A protein surface built from helices, short strands and loops poses an awkward chemical problem. Its greasy side chains lie among charged and polar ones, so a binder has to cover the first kind without stripping water from the others and leaving them unpaired. Here that surface belonged to a tyrosine specific protein phosphatases domain-containing protein from Bacillota, and the binder was a 116-residue nanobody.

The target sequence: MFEPQWVIPGVLARSARPGRALGPYAEAPREEVDSWLAVLKEMGIRSIICLLDDKHLCLYKDLPEGLVEYYRACGFNAAHIMVRDPVLGGVVTDEALQKVWMAYQEMPKPVLIHCSAGRDRTGKAIDYILKMMERKQQKQ

The starting nanobody: QLQLVESGGGLVQAGGSLRLSCTASGSAMFMGWFRQGPGKEREFVAVILVSDGSAYYVDSVKGRFTISRDNAKNTLYLQMNSLKSEDTAVYYCAAFTVSNGRKFYWGKGTRVTVSS

Predicted complex (target, then binder):
């Protein structure tokens, strides 16, 4: 499980979903989401990319507008790019990675990316972004 | 090993200006400034993407600080205007490389003291 942390300070961060410390499939109350968002604000995060599937999004029953809309209501730019949980046979597709790269480029920095644990789906998204940044630097 | 050498720190009155410099021995994907105030954790101040000059700032310095880079001299700058006592810190130059295994390099820091 990843606490909110920098990959590139001031540019790109990663995290587990809010409330993940309560358990992999534990429901997360609003207070856990608010505490997590407060940490993100302290870090100066402007944008959030959420990779959660519907199974994990259903864990936020205290948020009638849904987790991603709640991020927006709290002043963050947010994108939801669903990637099915690998435990359920999900695969991070090239299409999903391309959507992450497009969103990252358009969103105000710093950008935080999260899935459930912040490890597998988030790790692949981060690796793709860094690869694409490197390619862009080499062309220029 | 990428080496980073900061200069330009000093004592300045509140409301004043100071320009920090950092000379790098090689290239990086990002270069930036961090600071550590008395009794505080090291915090992000500003970062620049070397390829296109895109810059990002912590909210507390937006509009007052400007990060820039001289490509010919391989030198990073931080222009600090309208300085406040809370800007007092040791300022560190940092660089991030991908070609050497996603590694951060740090300078030794330069002290900035803002007096009332």
């Amino acid at each position: 499980m990843f606490e909110p942390q920098w990959v590139i300070p001031g540019v790109l961060a990663r995290s587990a979903r809010p409330g993940r410390a309560l358990g992999p499939y534990a429901e997360a109350p609003r207070e856990e989401v608010d505490s997590w968002l407060a940490v993100l604000k302290e870090m100066g995060i402007r944008s959030i990319i959420c990779l959660l599937d519907d199974k994990h999004l259903c864990l936020y029953k205290d948020l009638p507008e849904g987790l991603v809309e709640y991020y927006r209501a709290c002043g963050f730019n947010a994108a939801h790019i669903m990637v099915r949980d690998p435990v359920l046979g999900g695969v991070v597709t090239d299409e999903a990675l391309q959507k992450v790269w497009m969103a990252y480029q358009e969103m105000p920095k710093p950008v935080l990316i999260h899935c459930s644990a912040g490890r597998d789906r988030t790790g692949k998204a981060i690796d793709y972004i860094l690869k694409m940044m490197e390619r862009k630097q080499q062309k220029q | 090993q990428l080496q980073l050498v900061e200069s330009g720190g000093g004592l300045v009155q509140a409301g004043g200006s100071l320009r920090l410099s950092c000379t790098a021995s090689g290239s990086a994907m990002f270069m930036g400034w961090f600071r550590q105030g008395p009794g505080k954790e090291r915090e992000f101040v500003a970062v620049i993407l070397v390829s296109d000059g895109s810059a990002y700032y912590v909210d507390s310095v937006k509009g007052r600080f400007t990060i820039s880079r001289d490509n010919a001299k391989n030198t990073l700058y931080l222009q600090m205007n309208s300085l406040k006592s809370e800007d007092t810190a040791v300022y560190y130059c940092a660089a991030f490389t991908v070609s050497n295994g996603r590694k951060f390099y740090w300078g030794k820091g330069t002290r900035v003291t803002v007096s009332s």

Nothing was measured in a lab: every structure and outcome was computed. Each mutant was built on the running best and compared with it. At first that was the starting nanobody, which could not be placed on the target with confidence.

R102P, in the nanobody's third binding loop (CDR3), was predicted to diminish binding. Proline removes a positive charge and restricts the backbone, but neither version had a reliable pose, so contacts could not explain the result.

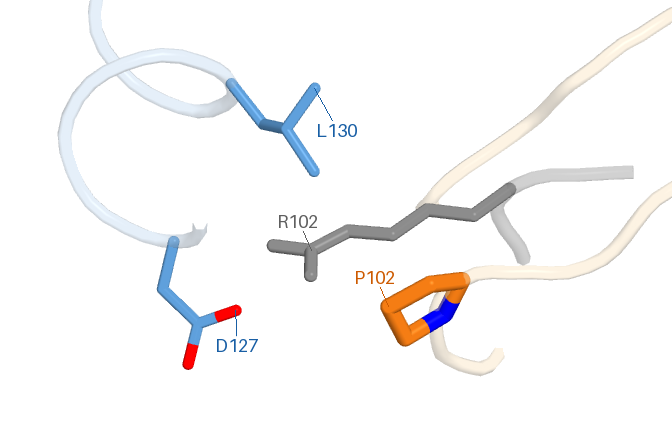
R102P near target D127 and L130, with the old side chain in gray, the new one in orange and target residues in blue. In every panel, a dashed line is a polar contact in that particular model; the text goes by what most predictions agree on, which may be fewer bonds.

S51T+R102Y came out behind in the prediction. It added a methyl group in the second binding loop (CDR2) and exchanged the CDR3 arginine for an aromatic ring. The placement stayed uncertain, and neither mutation could be singled out.

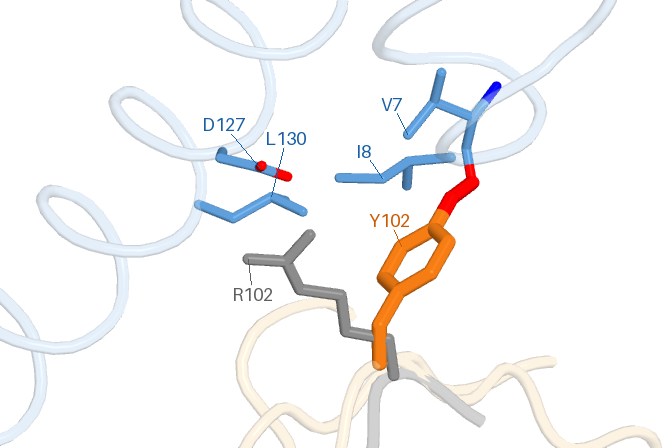
R102Y with target V7, I8, D127 and L130.

V47Y was expected to be a weaker binder than the start. It put a large ring in place of a compact side chain at the base of CDR2, again with no trustworthy pose to interpret.

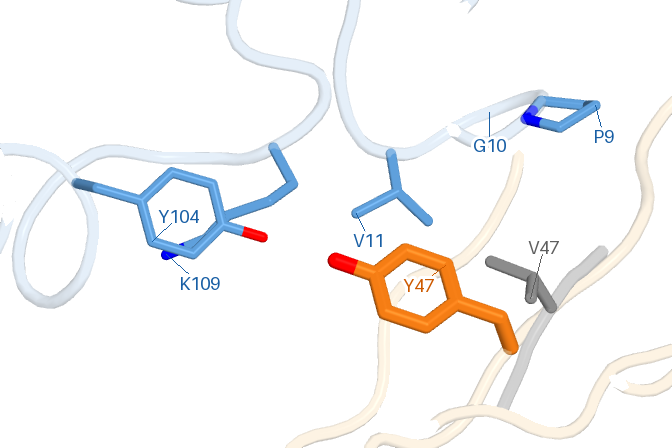
V47Y with target P9, G10, V11, Y104 and K109.

F96M was predicted to boost binding greatly and became the running best. With flexible methionine replacing a rigid ring in CDR3, the nanobody took a defined position across two parts of the target: the strands and loop from V7 to V11, and the helix carrying L130 and M133. Binder M96 itself only grazed target V7, too little to explain the gain, so its effect may have been indirect.

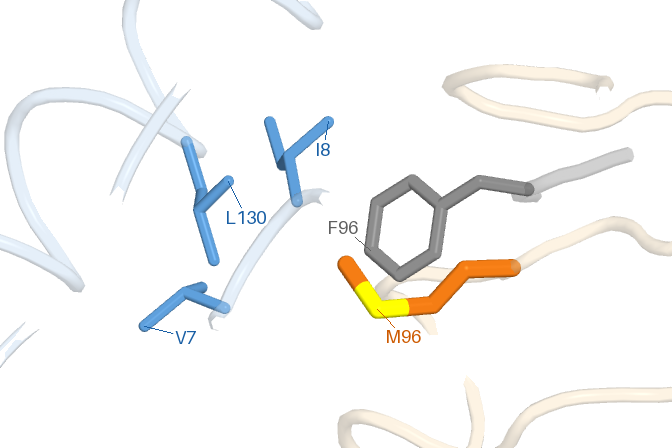
F96M with target V7, I8 and L130.

F104P was predicted to destabilize the complex severely. Binder F104, late in CDR3, had rested against target P9, a favorable pairing of an aromatic face with a proline ring. The mutant had no dependable pose, plausibly because it lost that packing, distorted the loop, or both.

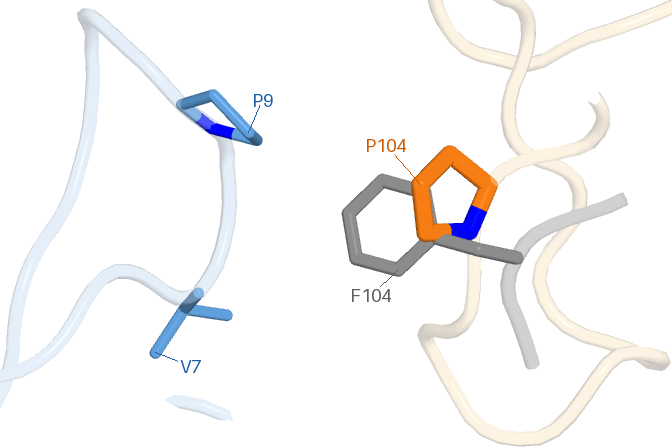
F104P with target V7 and P9.

V47L+S51F came out far behind in the prediction. Binder V47 had brushed target P9 and V11, whereas leucine pressed against I8 and V11. Binder F51 kept serine's contact with target M133 and its backbone hydrogen bond to Q140, and added K136 and Q137. Elsewhere, binder L49 lost its packing against target V11, and binder K62 came near the likewise positive target R46. Extra contact at the mutated positions was evidently not enough.

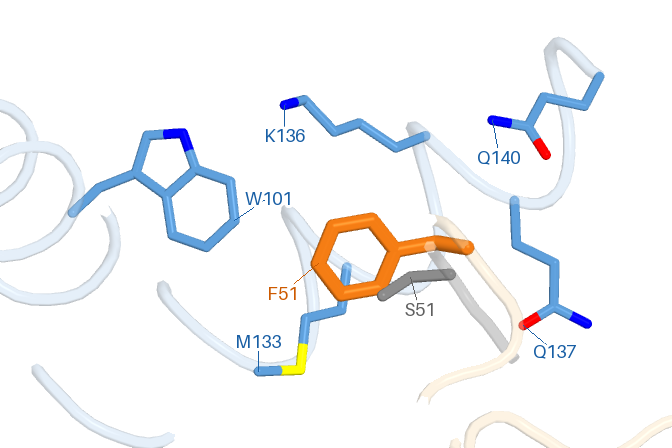
S51F with target W101, M133, K136, Q137 and Q140.

F30H was predicted to bind much worse. In the first binding loop (CDR1), F30 had covered target I8 and P9, and with histidine the pose became uncertain. Histidine is also a flat ring, but smaller and more polar, which suggests that this patch needed a greasy partner.

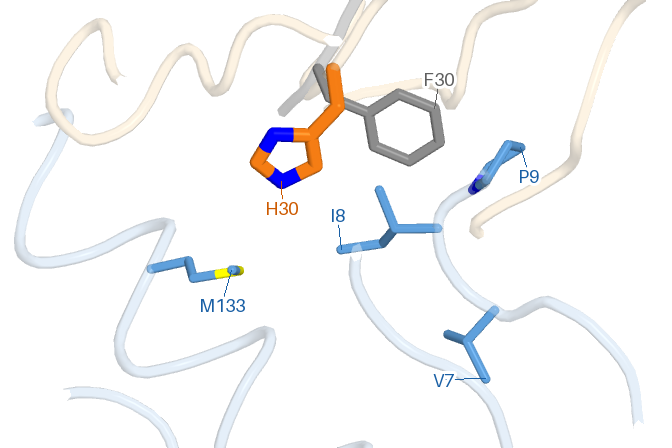
F30H with target V7, I8, P9 and M133.

M29R+F30M+Y56Q was expected to be a far weaker binder. It disturbed three packing sites together: binder M29 on target L130, M133 and E134; binder F30 on target I8 and P9; and binder Y56, just past CDR2, on target V11 and K109. No reliable placement remained. Losing two rings and introducing a charge beside nonpolar residues could each have contributed.

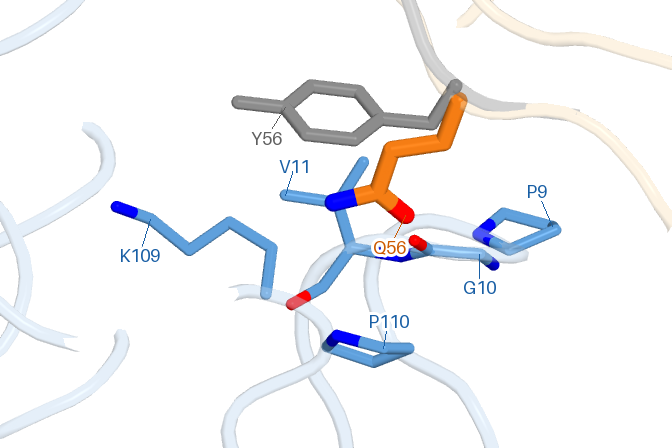
Y56Q, with the mutant laid onto the earlier design's pose, near target P9, V11 and K109.

M96L+V98L was predicted to diminish binding sharply. Binder L96 lightly touched target V7 and I8, while L98, also in CDR3, lay against target L130 and E134, where valine had only skimmed E134. Binder K62 again approached target R46, but these contacts did not clearly account for so large a loss.

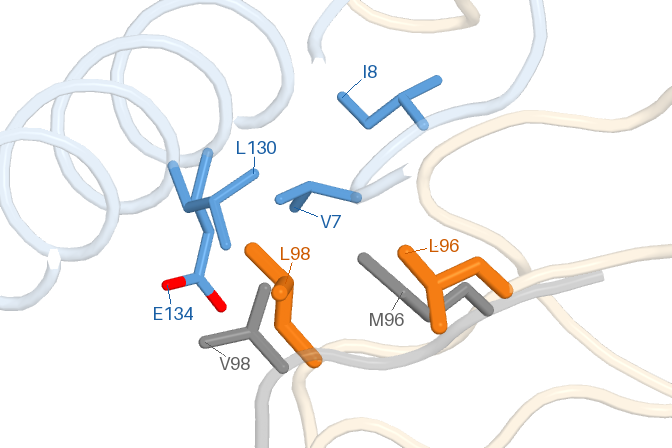
V98L and M96L with target V7, I8, L130 and E134.

M96V+R102H fell far behind in the prediction. Binder R102 had formed a salt bridge with target D127 and leaned on L130, whereas M96 made only its faint contact with target V7. The mutant could not be placed confidently. Shorter, mostly neutral histidine would be a poor substitute in that salt bridge, though the valine may also have mattered.

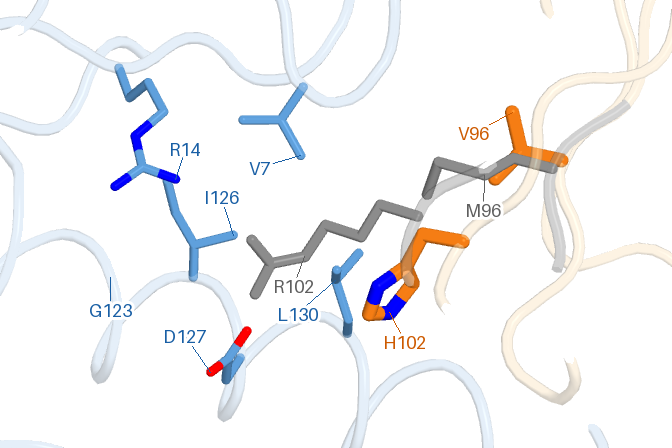
R102H and M96V with target V7, I126, D127 and L130.

L49V+S51I was predicted to bind far worse. Shortening binder L49 reduced its packing on target V11 to glancing contacts with V11 and M133. Binder I51 met target K136, Q137 and Q140, but lost the M133 contact and the backbone hydrogen bond. Other contacts shifted too: binder F30 traded target P9 for M133, and binder M29 left target L130. The new packing apparently did not make up for the old.

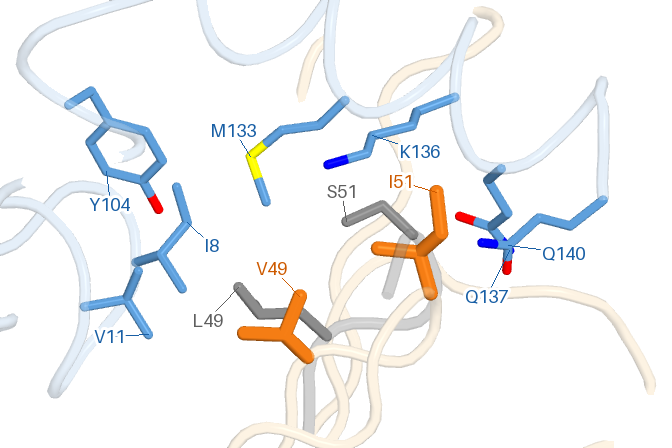
S51I and L49V with target V11, M133, K136, Q137 and Q140.

R102G was predicted to destabilize the complex greatly. Glycine removed both the salt bridge to target D127 and the packing on L130, and no convincing pose survived. This single mutation showed that the arginine mattered in the model, probably through its charge and long carbon stem, although glycine may also have loosened the loop.

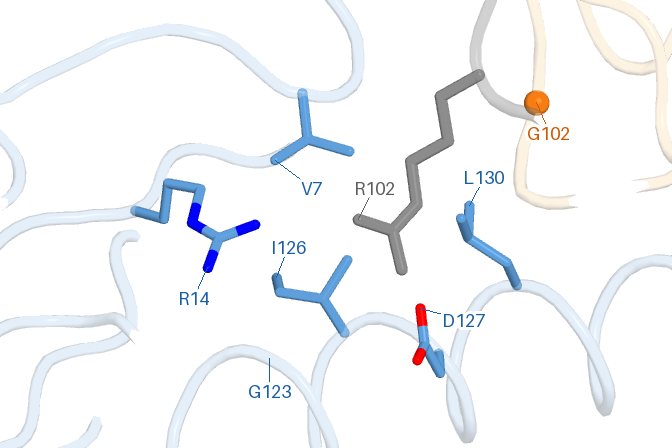
R102G with target R14, G123, I126, D127 and L130.

S51F alone came out ahead in the prediction and joined F96M in the running best. The ring kept serine's contact with target M133 and reached K136 and Q137, whose carbon stems offer packing surface despite their polar tips. The backbone hydrogen bond to target Q140 remained. This result implicated V47L in the earlier double mutant's loss, perhaps through crowding near target V11. Binder K62 approached target R46 here too, so that like-charge pairing was tolerable.

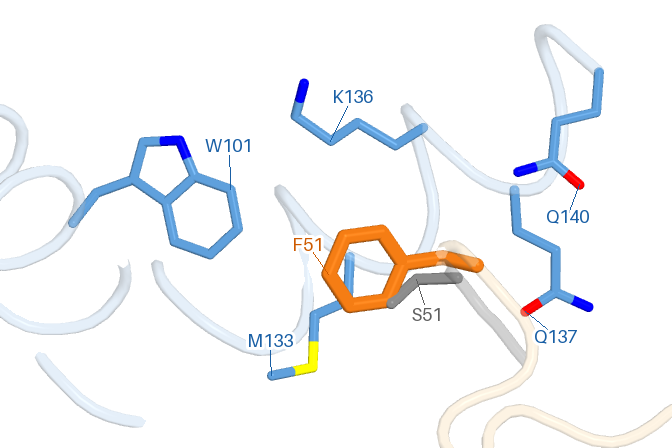
S51F with target W101, M133, K136, Q137 and Q140.

M29L+V50F+V98I was expected to be a stronger binder, and all three mutations were carried forward. Binder position 29 shifted its packing from target M133 to E134, position 50 stayed against target Q137 with a larger side chain, and position 98 went from grazing target E134 to resting on it. A closer fit along the helix is a reasonable explanation, but no single mutation could take the credit.

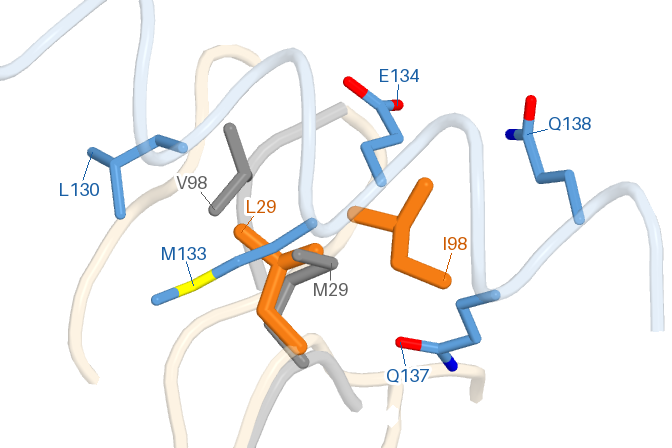
M29L and V98I with target L130, M133, E134 and Q137.

A28M+F30D+V47I was predicted to diminish binding drastically. Beforehand, binder A28 had made a backbone hydrogen bond to target Q137, F30 had covered target I8 and P9, and V47 had sat lightly by target I8, P9 and V11. Afterward, the pose was unreliable. Charged aspartate on a greasy patch was the natural suspect, consistent with F30H, though its effect was not isolated.

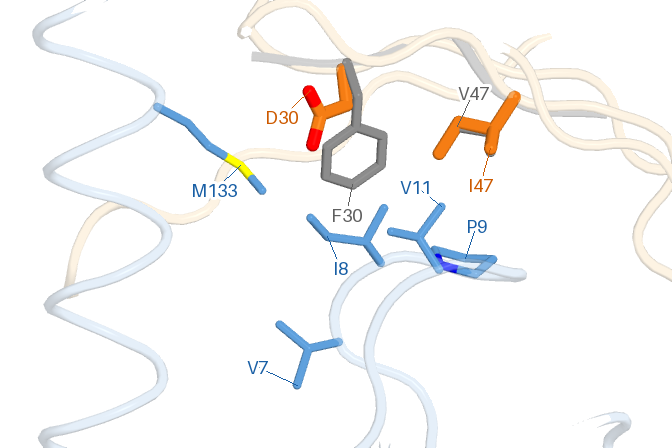
V47I and F30D, with the mutant laid onto the earlier design's pose, near target I8, P9 and V11.

L29R+F51D+R102W came out far behind in the prediction. The nanobody moved to a different pose. Binder R29 formed a salt bridge with target E106 in place of leucine's packing on E134, and binder D51 paired with target K136 in place of the ring's broad contact. Binder W102 settled against target N77 to A79 and E106 to P108, whereas arginine had touched L130 and, in the running best, bridged to E134. These plausible new interactions apparently could not replace the original interface.

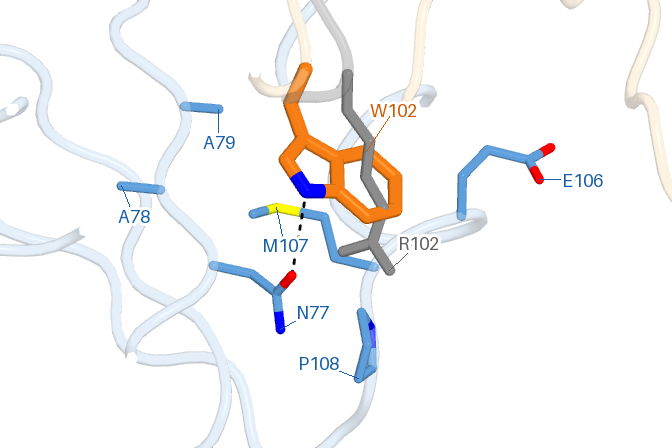
R102W, with the old binder laid onto the new pose, near target N77 to A79 and E106 to P108.

F51Y+M96F was predicted to stabilize the complex and became the running best. Binder Y51 retained phenylalanine's contacts with target W101, M133, K136 and Q137, plus the backbone hydrogen bond to Q140. The restored binder F96 left target V7 for L130, which binder I98 now reached as well. Better coverage of that leucine may have outweighed losing binder L49's packing on target V11 and binder R102's salt bridge to target E134. The two mutations were not separated, but methionine at 96 was evidently dispensable in this setting.

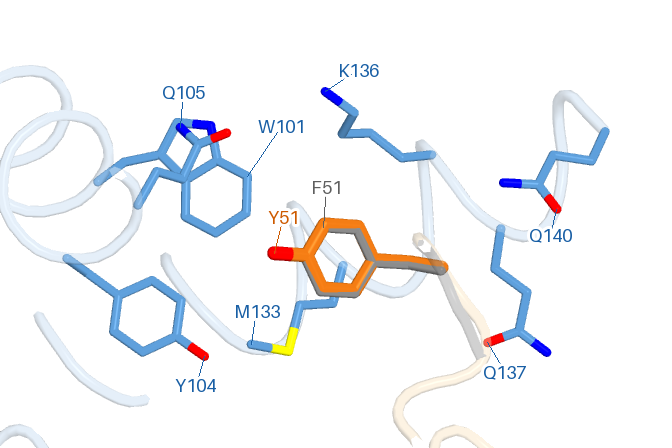
F51Y with target W101, M133, K136, Q137 and Q140.

That mutant was the best design overall, with a confident modelled interface and far better predicted binding than the start. Because position 96 had reverted, its net mutations were M29L+V50F+S51Y+V98I.

The final sequence: QLQLVESGGGLVQAGGSLRLSCTASGSALFMGWFRQGPGKEREFVAVILFYDGSAYYVDSVKGRFTISRDNAKNTLYLQMNSLKSEDTAVYYCAAFTISNGRKFYWGKGTRVTVSS

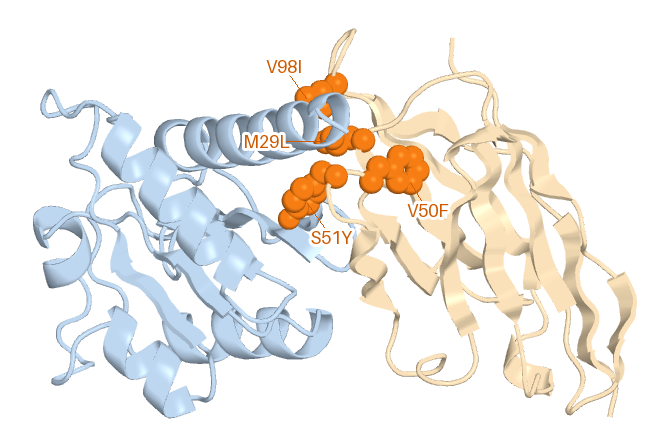
The whole final complex, with the target in pale blue, the binder in pale orange and side chains that differ from the start as orange spheres.

The predictions favored a binder that covered two patches of this target at once. Around target I8 to V11, they favored aromatic rings: binder F30, F34, F44 and F104 gathered around target P9, while binder Y56 lay against target V11 and K109. Single mutations supported the importance of F30 and F104, whereas F34 and F44 were never varied.

Along the helix, they favored nonpolar side chains at binder positions 29, 96 and 98 around target L130, with the preferred residue at 96 apparently depending on the rest of the design. An aromatic ring suited binder position 51, across target M133, K136 and Q137, with binder F50 alongside. Polar anchors completed the interface: backbone hydrogen bonds from binder A28 and Y51 to target Q137 and Q140, and a salt bridge from binder R102 to target D127.

The changes to avoid, by the same predictions, were polar residues at binder position 30, proline at 104, anything larger than valine at 47 and the loss of arginine at 102. Mutants that put charges at 29 or 51 also fared badly, though always alongside other mutations. Added bulk was favored only in some places, chiefly along the helix, and in designs that kept the aromatic cover on target P9.